# A minibinder against L-ectoine synthase

The starting design is a 64-residue minibinder with two helices joined by a loop, set against bacterial L-ectoine synthase.

Target: MIVREVSEVEGTRSDASGDGWRSRRLLTRADGMGFTITDTTLRPGMEADLWYRNHLEACYCLEGEMQVEDLETGQVHRVGPGTLYALDRHDRHRVRVLAPTRLICVFAPALGGDETHDEHGGYPRAGP

Starting design: GSSSSEDDEQRYWRLLAEVFFRRRRERARALGLDPSDYRYLFTKEEQAEFMRDVKAEARRLLRQ

Backbone model:
């Protein structure tokens, strides 16, 4: 049984951040669950094109307001509290954050825990 | 016009984002700050006021 407070990951390798985002990885590959759960915060004004080629991702919004654009279809989806979106086909998408936003995100397969996005807006494949 | 409610909704979301990011950049510049520096903005009150103005402009543009 694993029990972990978000404060335990803060300031560690599992607390990754970039321009306008912070991802606190509550489960990582080393935990052996087969998936990762993150507590992710996004700041208003963050905009990014993302493509998770090596992982499926689902995100559940707890607070905030953002838009997710499907870059294949051009469809824009509003995401607010209680909205889930899932990139079930490794969808290329654009995120636009309009308010302070908090998401619970699930990645399968799991992340190593210290990844930042690569040049294509995705996480690298797990190393050998 | 001939816009459907779905087309109008899509156009509204696009306008909302465009107005939001433009006004945000303008506000950062007026304060002498880098738009990518998120530390200086958005108390709850500031966010609410900013979003009211953004939504009002987006709705006005939608009618054009």
């Amino acid at each position: 049984m694993i029990v972990r407070e978000v404060s335990e990951v803060e300031g560690t390798r599992s607390d990754a951040s970039g321009d306008g985002w912070r991802s606190r990885r509550l489960l990582t590959r080393a935990d052996g669950m087969g998936f990762t759960i993150t507590d992710t915060t996004l700041r208003p004004g963050m905009e990014a094109d993302l493509w998770y080629r090596n992982h499926l991702e689902a995100c559940y919004c707890l607070e905030g307001e953002m838009q997710v654009e499907d870059l294949e279809t051009g469809q824009v989806h509003r995401v607010g509290p209680g909205t889930l979106y899932a990139l079930d086909r490794h969808d290329r998408h654009r995120v636009r954050v309009l308010a302070p936003t908090r998401l619970i995100c699930v990645f399968a397969p799991a992340l190593g825990g210290d990844e930042t996005h690569d040049e294509h807006g995705g996480y690298p494949r797990a190393g050998p | 016009g001939s816009s459907s409610s779905e087309d109008d909704e899509q156009r509204y979301w696009r306008l909302l984002a465009e107005v939001f990011f433009r006004r945000r950049r303008e506000r950062a510049r007026a304060l002498g700050l880098d738009p990518s520096d998120y530390r200086y903005l958005f108390t709850k009150e500031e966010q609410a006021e900013f979003m009211r103005d953004v939504k009002a402009e987006a709705r006005r543009l939608l009618r054009q």

The binder's first helix lies across the target's strands. Its Q10, W13 and R14 meet the target around V76, while L16, F20, F21 and R24 reach toward target P44, G45, R96 and L98. In the binder's loop, Y38 rests near target D19 and R43, and Q47 in the second helix hydrogen-bonds to the backbone of target L98.

All structures and all gains or losses in binding are computed, with none checked by experiment. Each trial mutates the incumbent, the best design so far, and is compared with it.

## The first helix and the loop

Q: What does R14T do in the first helix?

A: It is predicted to be severely damaging, leaving no reliable binding pose. Binder R14 forms a salt bridge with target E69, hydrogen-bonds to the G74 backbone and lies against V76. Threonine is probably too short to reach these partners, and it suits helices poorly.

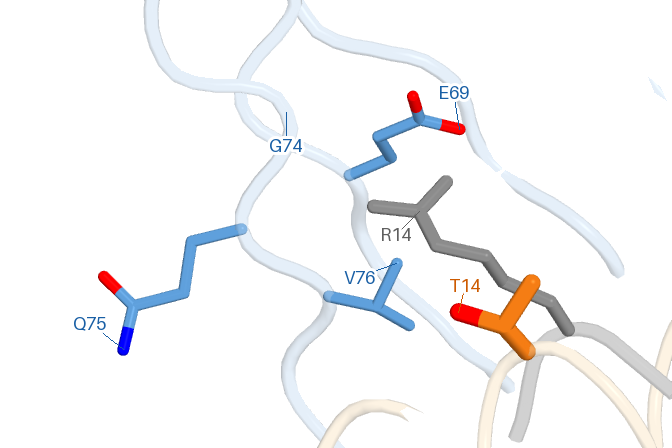
R14T near target E69, G74 and V76, with the old side chain gray, the new one orange and target residues blue. In every panel, a dashed line is a polar contact in that particular model; some don't hold up in repeat predictions, and the text doesn't count them.

Q: How does R14Y/F21Y fare?

A: Heavy damage is predicted, and the pose is uncertain. Besides losing the arginine, the binder gains a hydroxyl on F21, whose ring fits against target G45, M46, E47 and R96. Either mutation could be responsible.

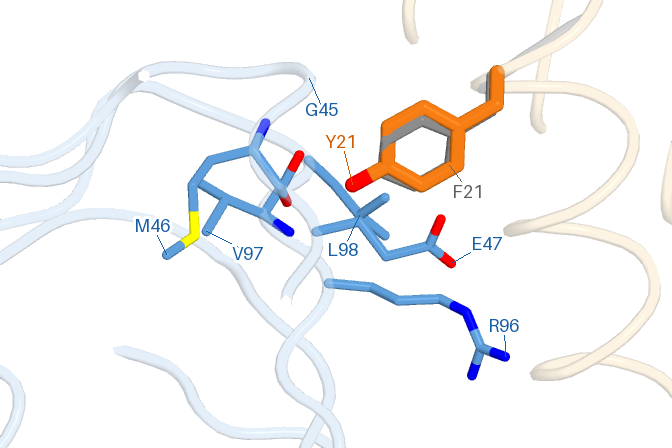
F21Y laid onto the earlier pose, near target G45, M46, E47 and R96.

Q: What about Y38K/Q47S?

A: The pair is predicted to be damaging. Binder Y38 covers target D19, G20, R43, G45 and M46, whereas lysine keeps only D19 and M46. Serine at 47 gives up the hydrogen bond to target L98 and the contact with P100.

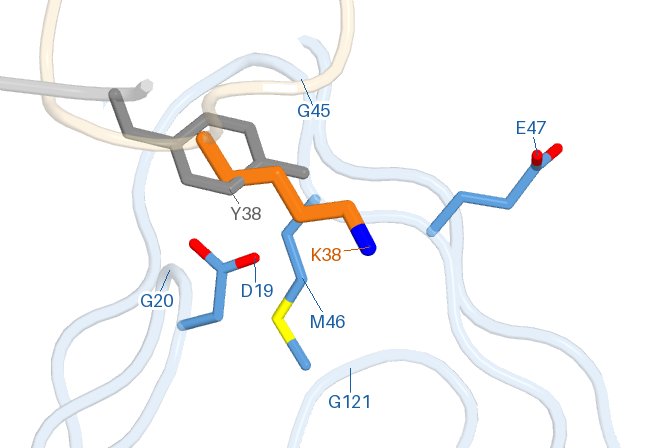
Y38K near target D19, G20, G45 and M46, with the old binder laid onto the new pose.

Q: What comes of R14Q/Y38A?

A: This is predicted to be highly damaging, with no trustworthy pose. Glutamine lacks arginine's charge and reach, and alanine removes the ring covering the target's D19 region. Their effects cannot be separated.

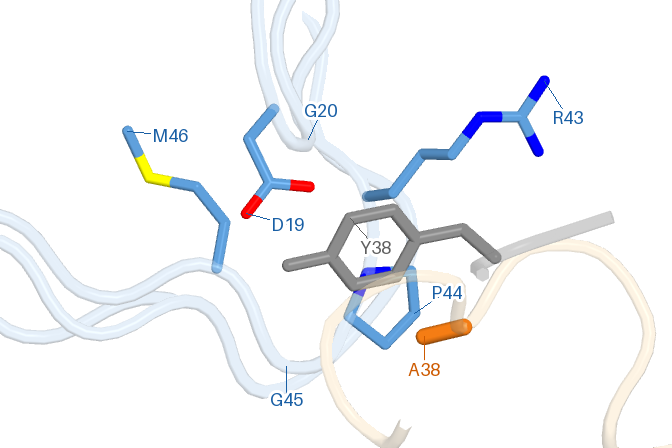
Y38A laid onto the earlier pose, near target D19, R43, G45 and M46.

## The face of the first helix

Q: What does F21N do?

A: The prediction is that it is severely damaging. Asparagine only grazes target E47, and binder R24 also loses its hold on target P44. A small polar group apparently cannot replace the broad ring spanning target G45 and R96.

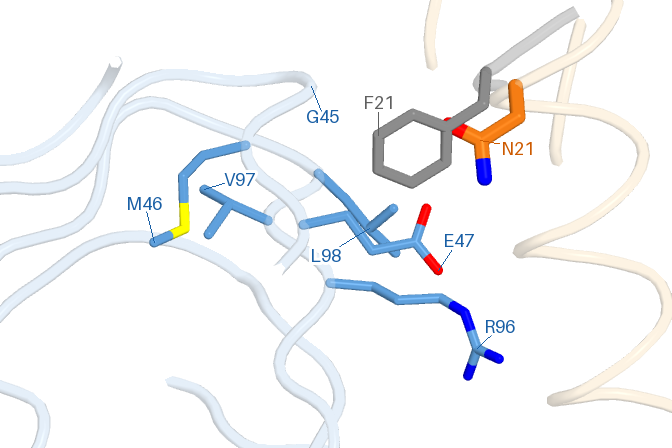
F21N near target G45, M46, E47 and R96.

Q: How does W13Q fare?

A: It is predicted to be advantageous and becomes the incumbent. Glutamine keeps tryptophan's packing against target V76 and R78 and its backbone hydrogen bond to Q67. It also bonds to Q67 through its side chain, which may explain the gain.

Elsewhere, binder F20 and R39 reach target G45, and R39 pairs with D19. Binder R14 loses its salt bridge to target E69, so that pairing seems dispensable, and R24 loses its bond to target P44.

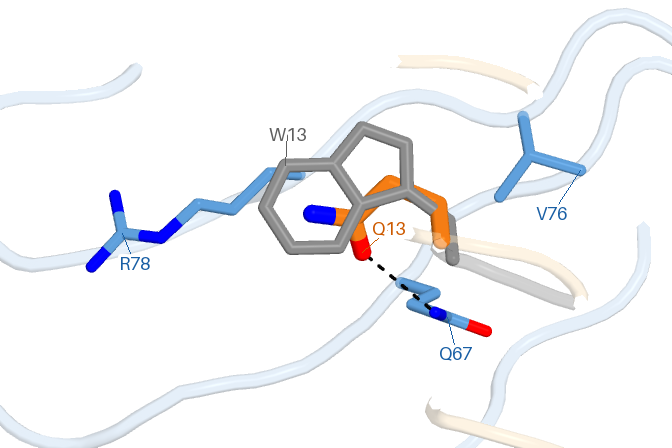
W13Q near target Q67, V76 and R78.

## Across both helices

Q: What follows from F21K/M51W?

A: Major damage is predicted, and no dependable pose emerges. Lysine replaces the ring lying on target G45, E47 and R96, while tryptophan adds bulk where binder M51 meets target L98. Losing the ring would fit the F21N result, but crowding may contribute.

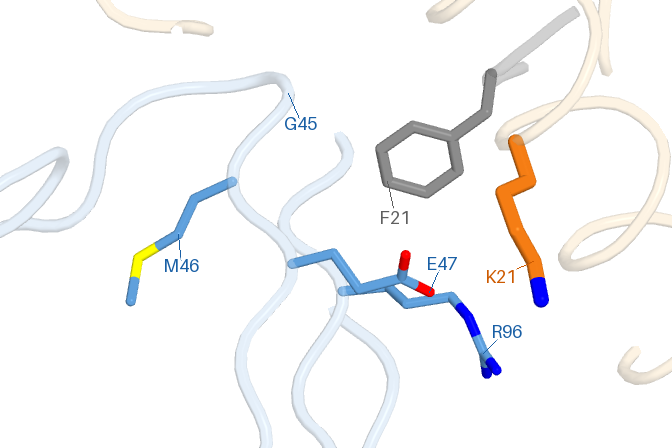
F21K near target G45, M46, E47 and R96.

Q: What about K44D/Q47S in the second helix?

A: It is predicted to be tolerated, without gain, so the incumbent stays. Binder position 44 has no lasting contact either way, and serine loses glutamine's contacts with target P44 and L98. The hydrogen bond to L98 appears optional here.

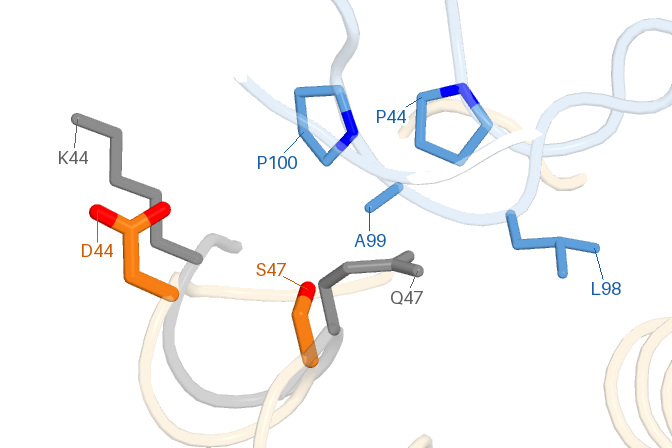
Q47S and K44D, with target P44, L98, A99 and P100.

Q: What does R24K do on its own?

A: The predicted effect is neutral, and it is not kept. Binder R24 now only brushes target P44 and G45, and lysine rests against G45. One long, positive side chain seems to serve about as well as the other.

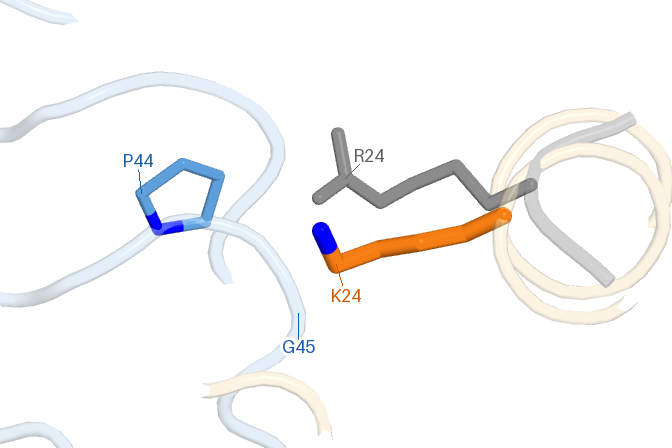
R24K near target P44 and G45.

## The loop and its neighbors

Q: How does Y40M/M51L fare?

A: The combination is predicted to be advantageous and becomes the incumbent. Binder Y40 hydrogen-bonds to target D19, G20 and R43, yet methionine makes no persistent contact. Leucine at 51 keeps the hydrophobic packing on target L98.

Binder R24 regains its bond to target P44 and Y38 settles on D19 and G20, while R39 loses its salt bridge. These exchanges do not clearly explain the gain or credit either mutation.

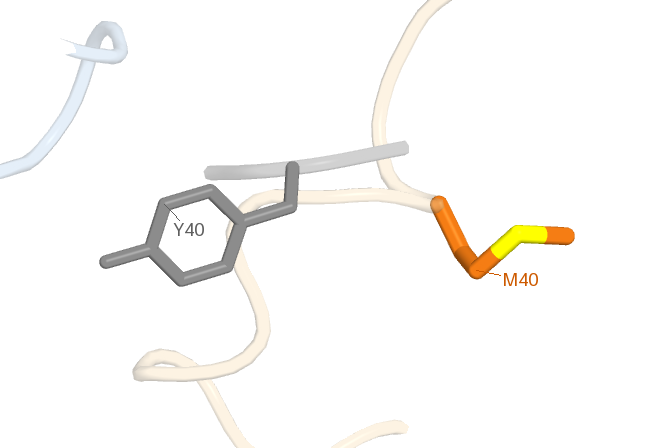
Y40M with the old binder laid onto the new pose and no target residue close enough to draw.

Q: What comes of R24K/R39K?

A: This is predicted to be advantageous, and both mutations are carried forward. Binder R39 only skims target R43, but lysine forms a salt bridge with D19, despite sitting near R43's like charge. Binder K24 keeps the contact with target G45 without bonding to P44, and Y38 loses its packing.

Since R24K alone was neutral in an earlier design, the new salt bridge is a plausible source of the gain, though R39K is not tested alone.

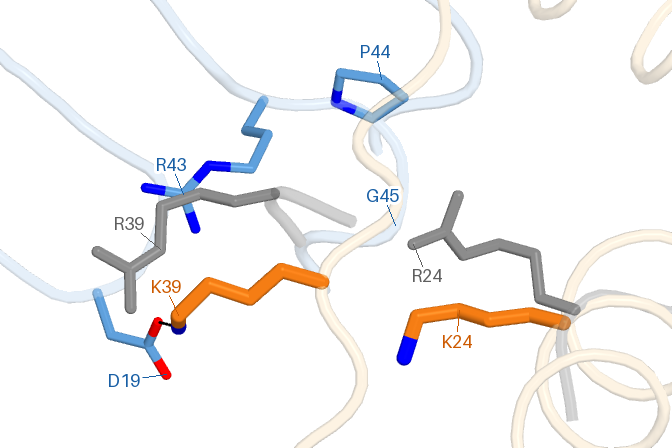
R24K and R39K near target D19, R43, P44 and G45.

## The helices and the chain ends

Q: What about A17S/K44D?

A: Together they are predicted to be damaging. Binder A17 tucks against target R96, whereas serine only brushes R96 and Q67. Position 44 still makes no stable contact, and K44D was part of a tolerated pair, so suspicion falls on the polar, less helix-friendly serine.

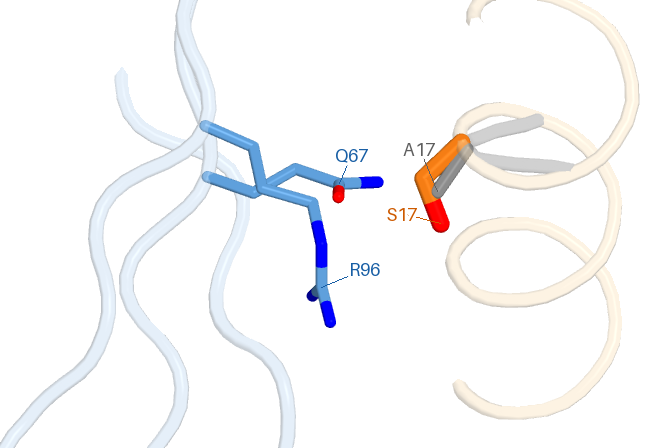
A17S near target Q67 and R96.

Q: What does S2P/R59A do?

A: It is predicted to be tolerated, changing little, and is not kept. These positions lie near the binder's ends, and neither holds a contact with the target before or after.

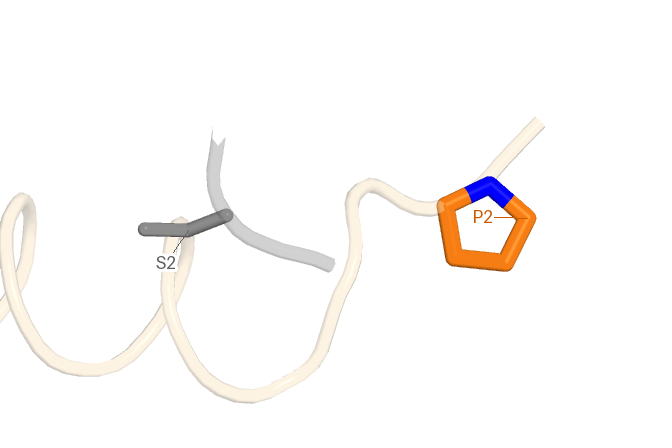
S2P with the old binder laid onto the new pose and no target residue near enough to draw.

## The loop and the flanking helices

Q: How does Y38K fare alone?

A: The mutation is predicted to be damaging. Binder Y38 has no sustained contact by now, and lysine forms a salt bridge with target D19. However, binder K39 loses its own bridge to D19, so the lysines seem to compete for one partner.

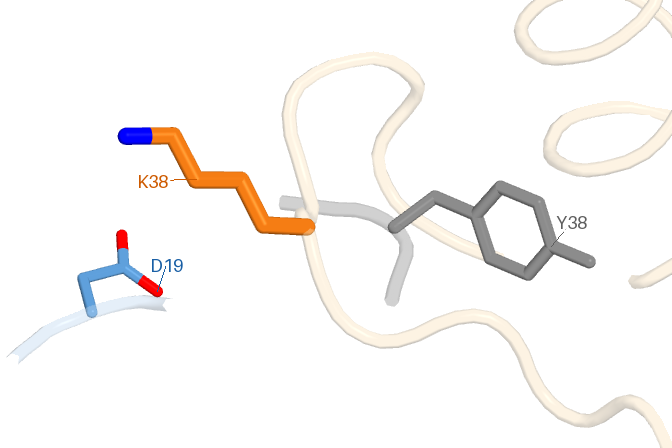
Y38K near target D19, with the old binder laid onto the new pose.

Q: What follows from K24M/K39R?

A: It is predicted to be very damaging, and the pose shifts. Methionine loses lysine's contact with target G45, and arginine grazes the D19 region without a salt bridge. Binder A17, F20 and F21 also lose packing. Earlier designs accommodate R39, so losing the charge at 24 may matter, though this is not isolated.

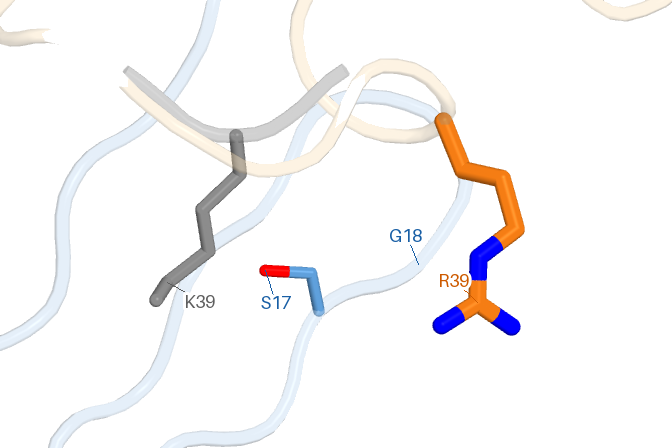
K39R near target S17 and G18, with the old binder laid onto the new pose.

Q: What about R14K/K24L?

A: Here the predicted effect is damaging. Lysine at 14 lies against target V76 but lacks arginine's hydrogen bond to G74, and leucine at 24 hardly reaches target G45. Binder S36 and Y38 pick up contacts with target R43, while K39's salt bridge and Q47's hydrogen bond disappear. Either mutation may contribute.

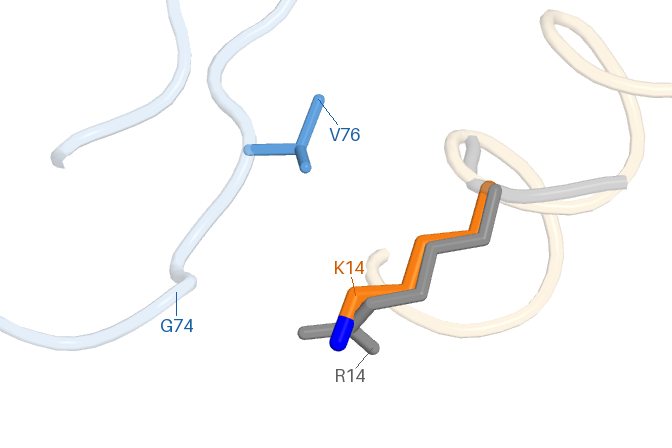
R14K near target G74 and V76.

Q: What does M40F/L51P do?

A: Severe damage is predicted, with no credible pose. Binder M40 only skims target P44 and G45, whereas L51 sits against L98. Proline lacks a backbone NH and probably disrupts the second helix, though phenylalanine may also play a part.

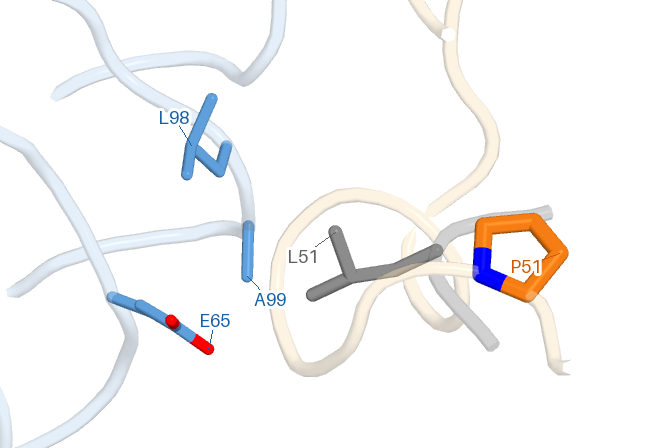
L51P laid onto the earlier pose, near target E65, L98 and A99.

## What this target wants

The best design carries W13Q/R24K/R39K/Y40M/M51L. Its predicted binding is far better than that of the start, and its interface is modelled with confidence.

Final design: GSSSSEDDEQRYQRLLAEVFFRRKRERARALGLDPSDYKMLFTKEEQAEFLRDVKAEARRLLRQ

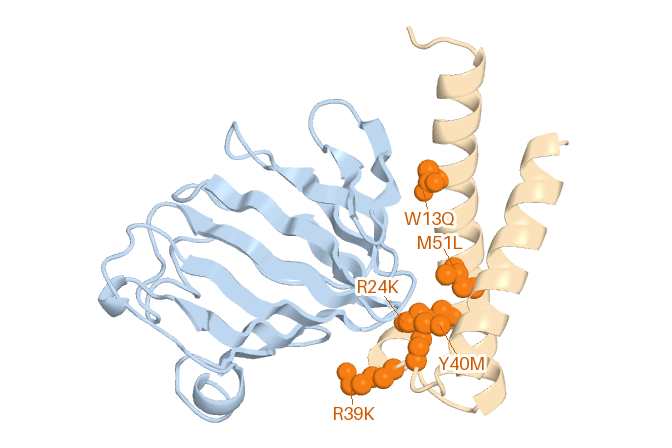
The final complex, with the target pale blue, the binder pale orange and side chains that differ from the start as orange spheres.

The predictions favor a first helix with a polar end and a hydrophobic middle. At the polar end, binder Q10 bonds to the backbone of target V76, glutamine at 13 to Q67, and arginine at 14 to the backbone of G74. In the middle, a small alanine at 17 and phenylalanine at 21 meet target R96, while L16 and F20 cover L98.

Farther along, they favor a long, positive side chain at binder position 24 beside target G45, and lysine at 39 facing D19. In the second helix, L51 adds packing on target L98 and K55 pairs with E65, while Q47's hydrogen bond seems less important.

The predictions argue against replacing binder R14 or F21, or placing a competing lysine at 38. With less certainty, because these mutations come in pairs, they also disfavor serine at 17, hydrophobic residues at 24, and tryptophan or proline at 51.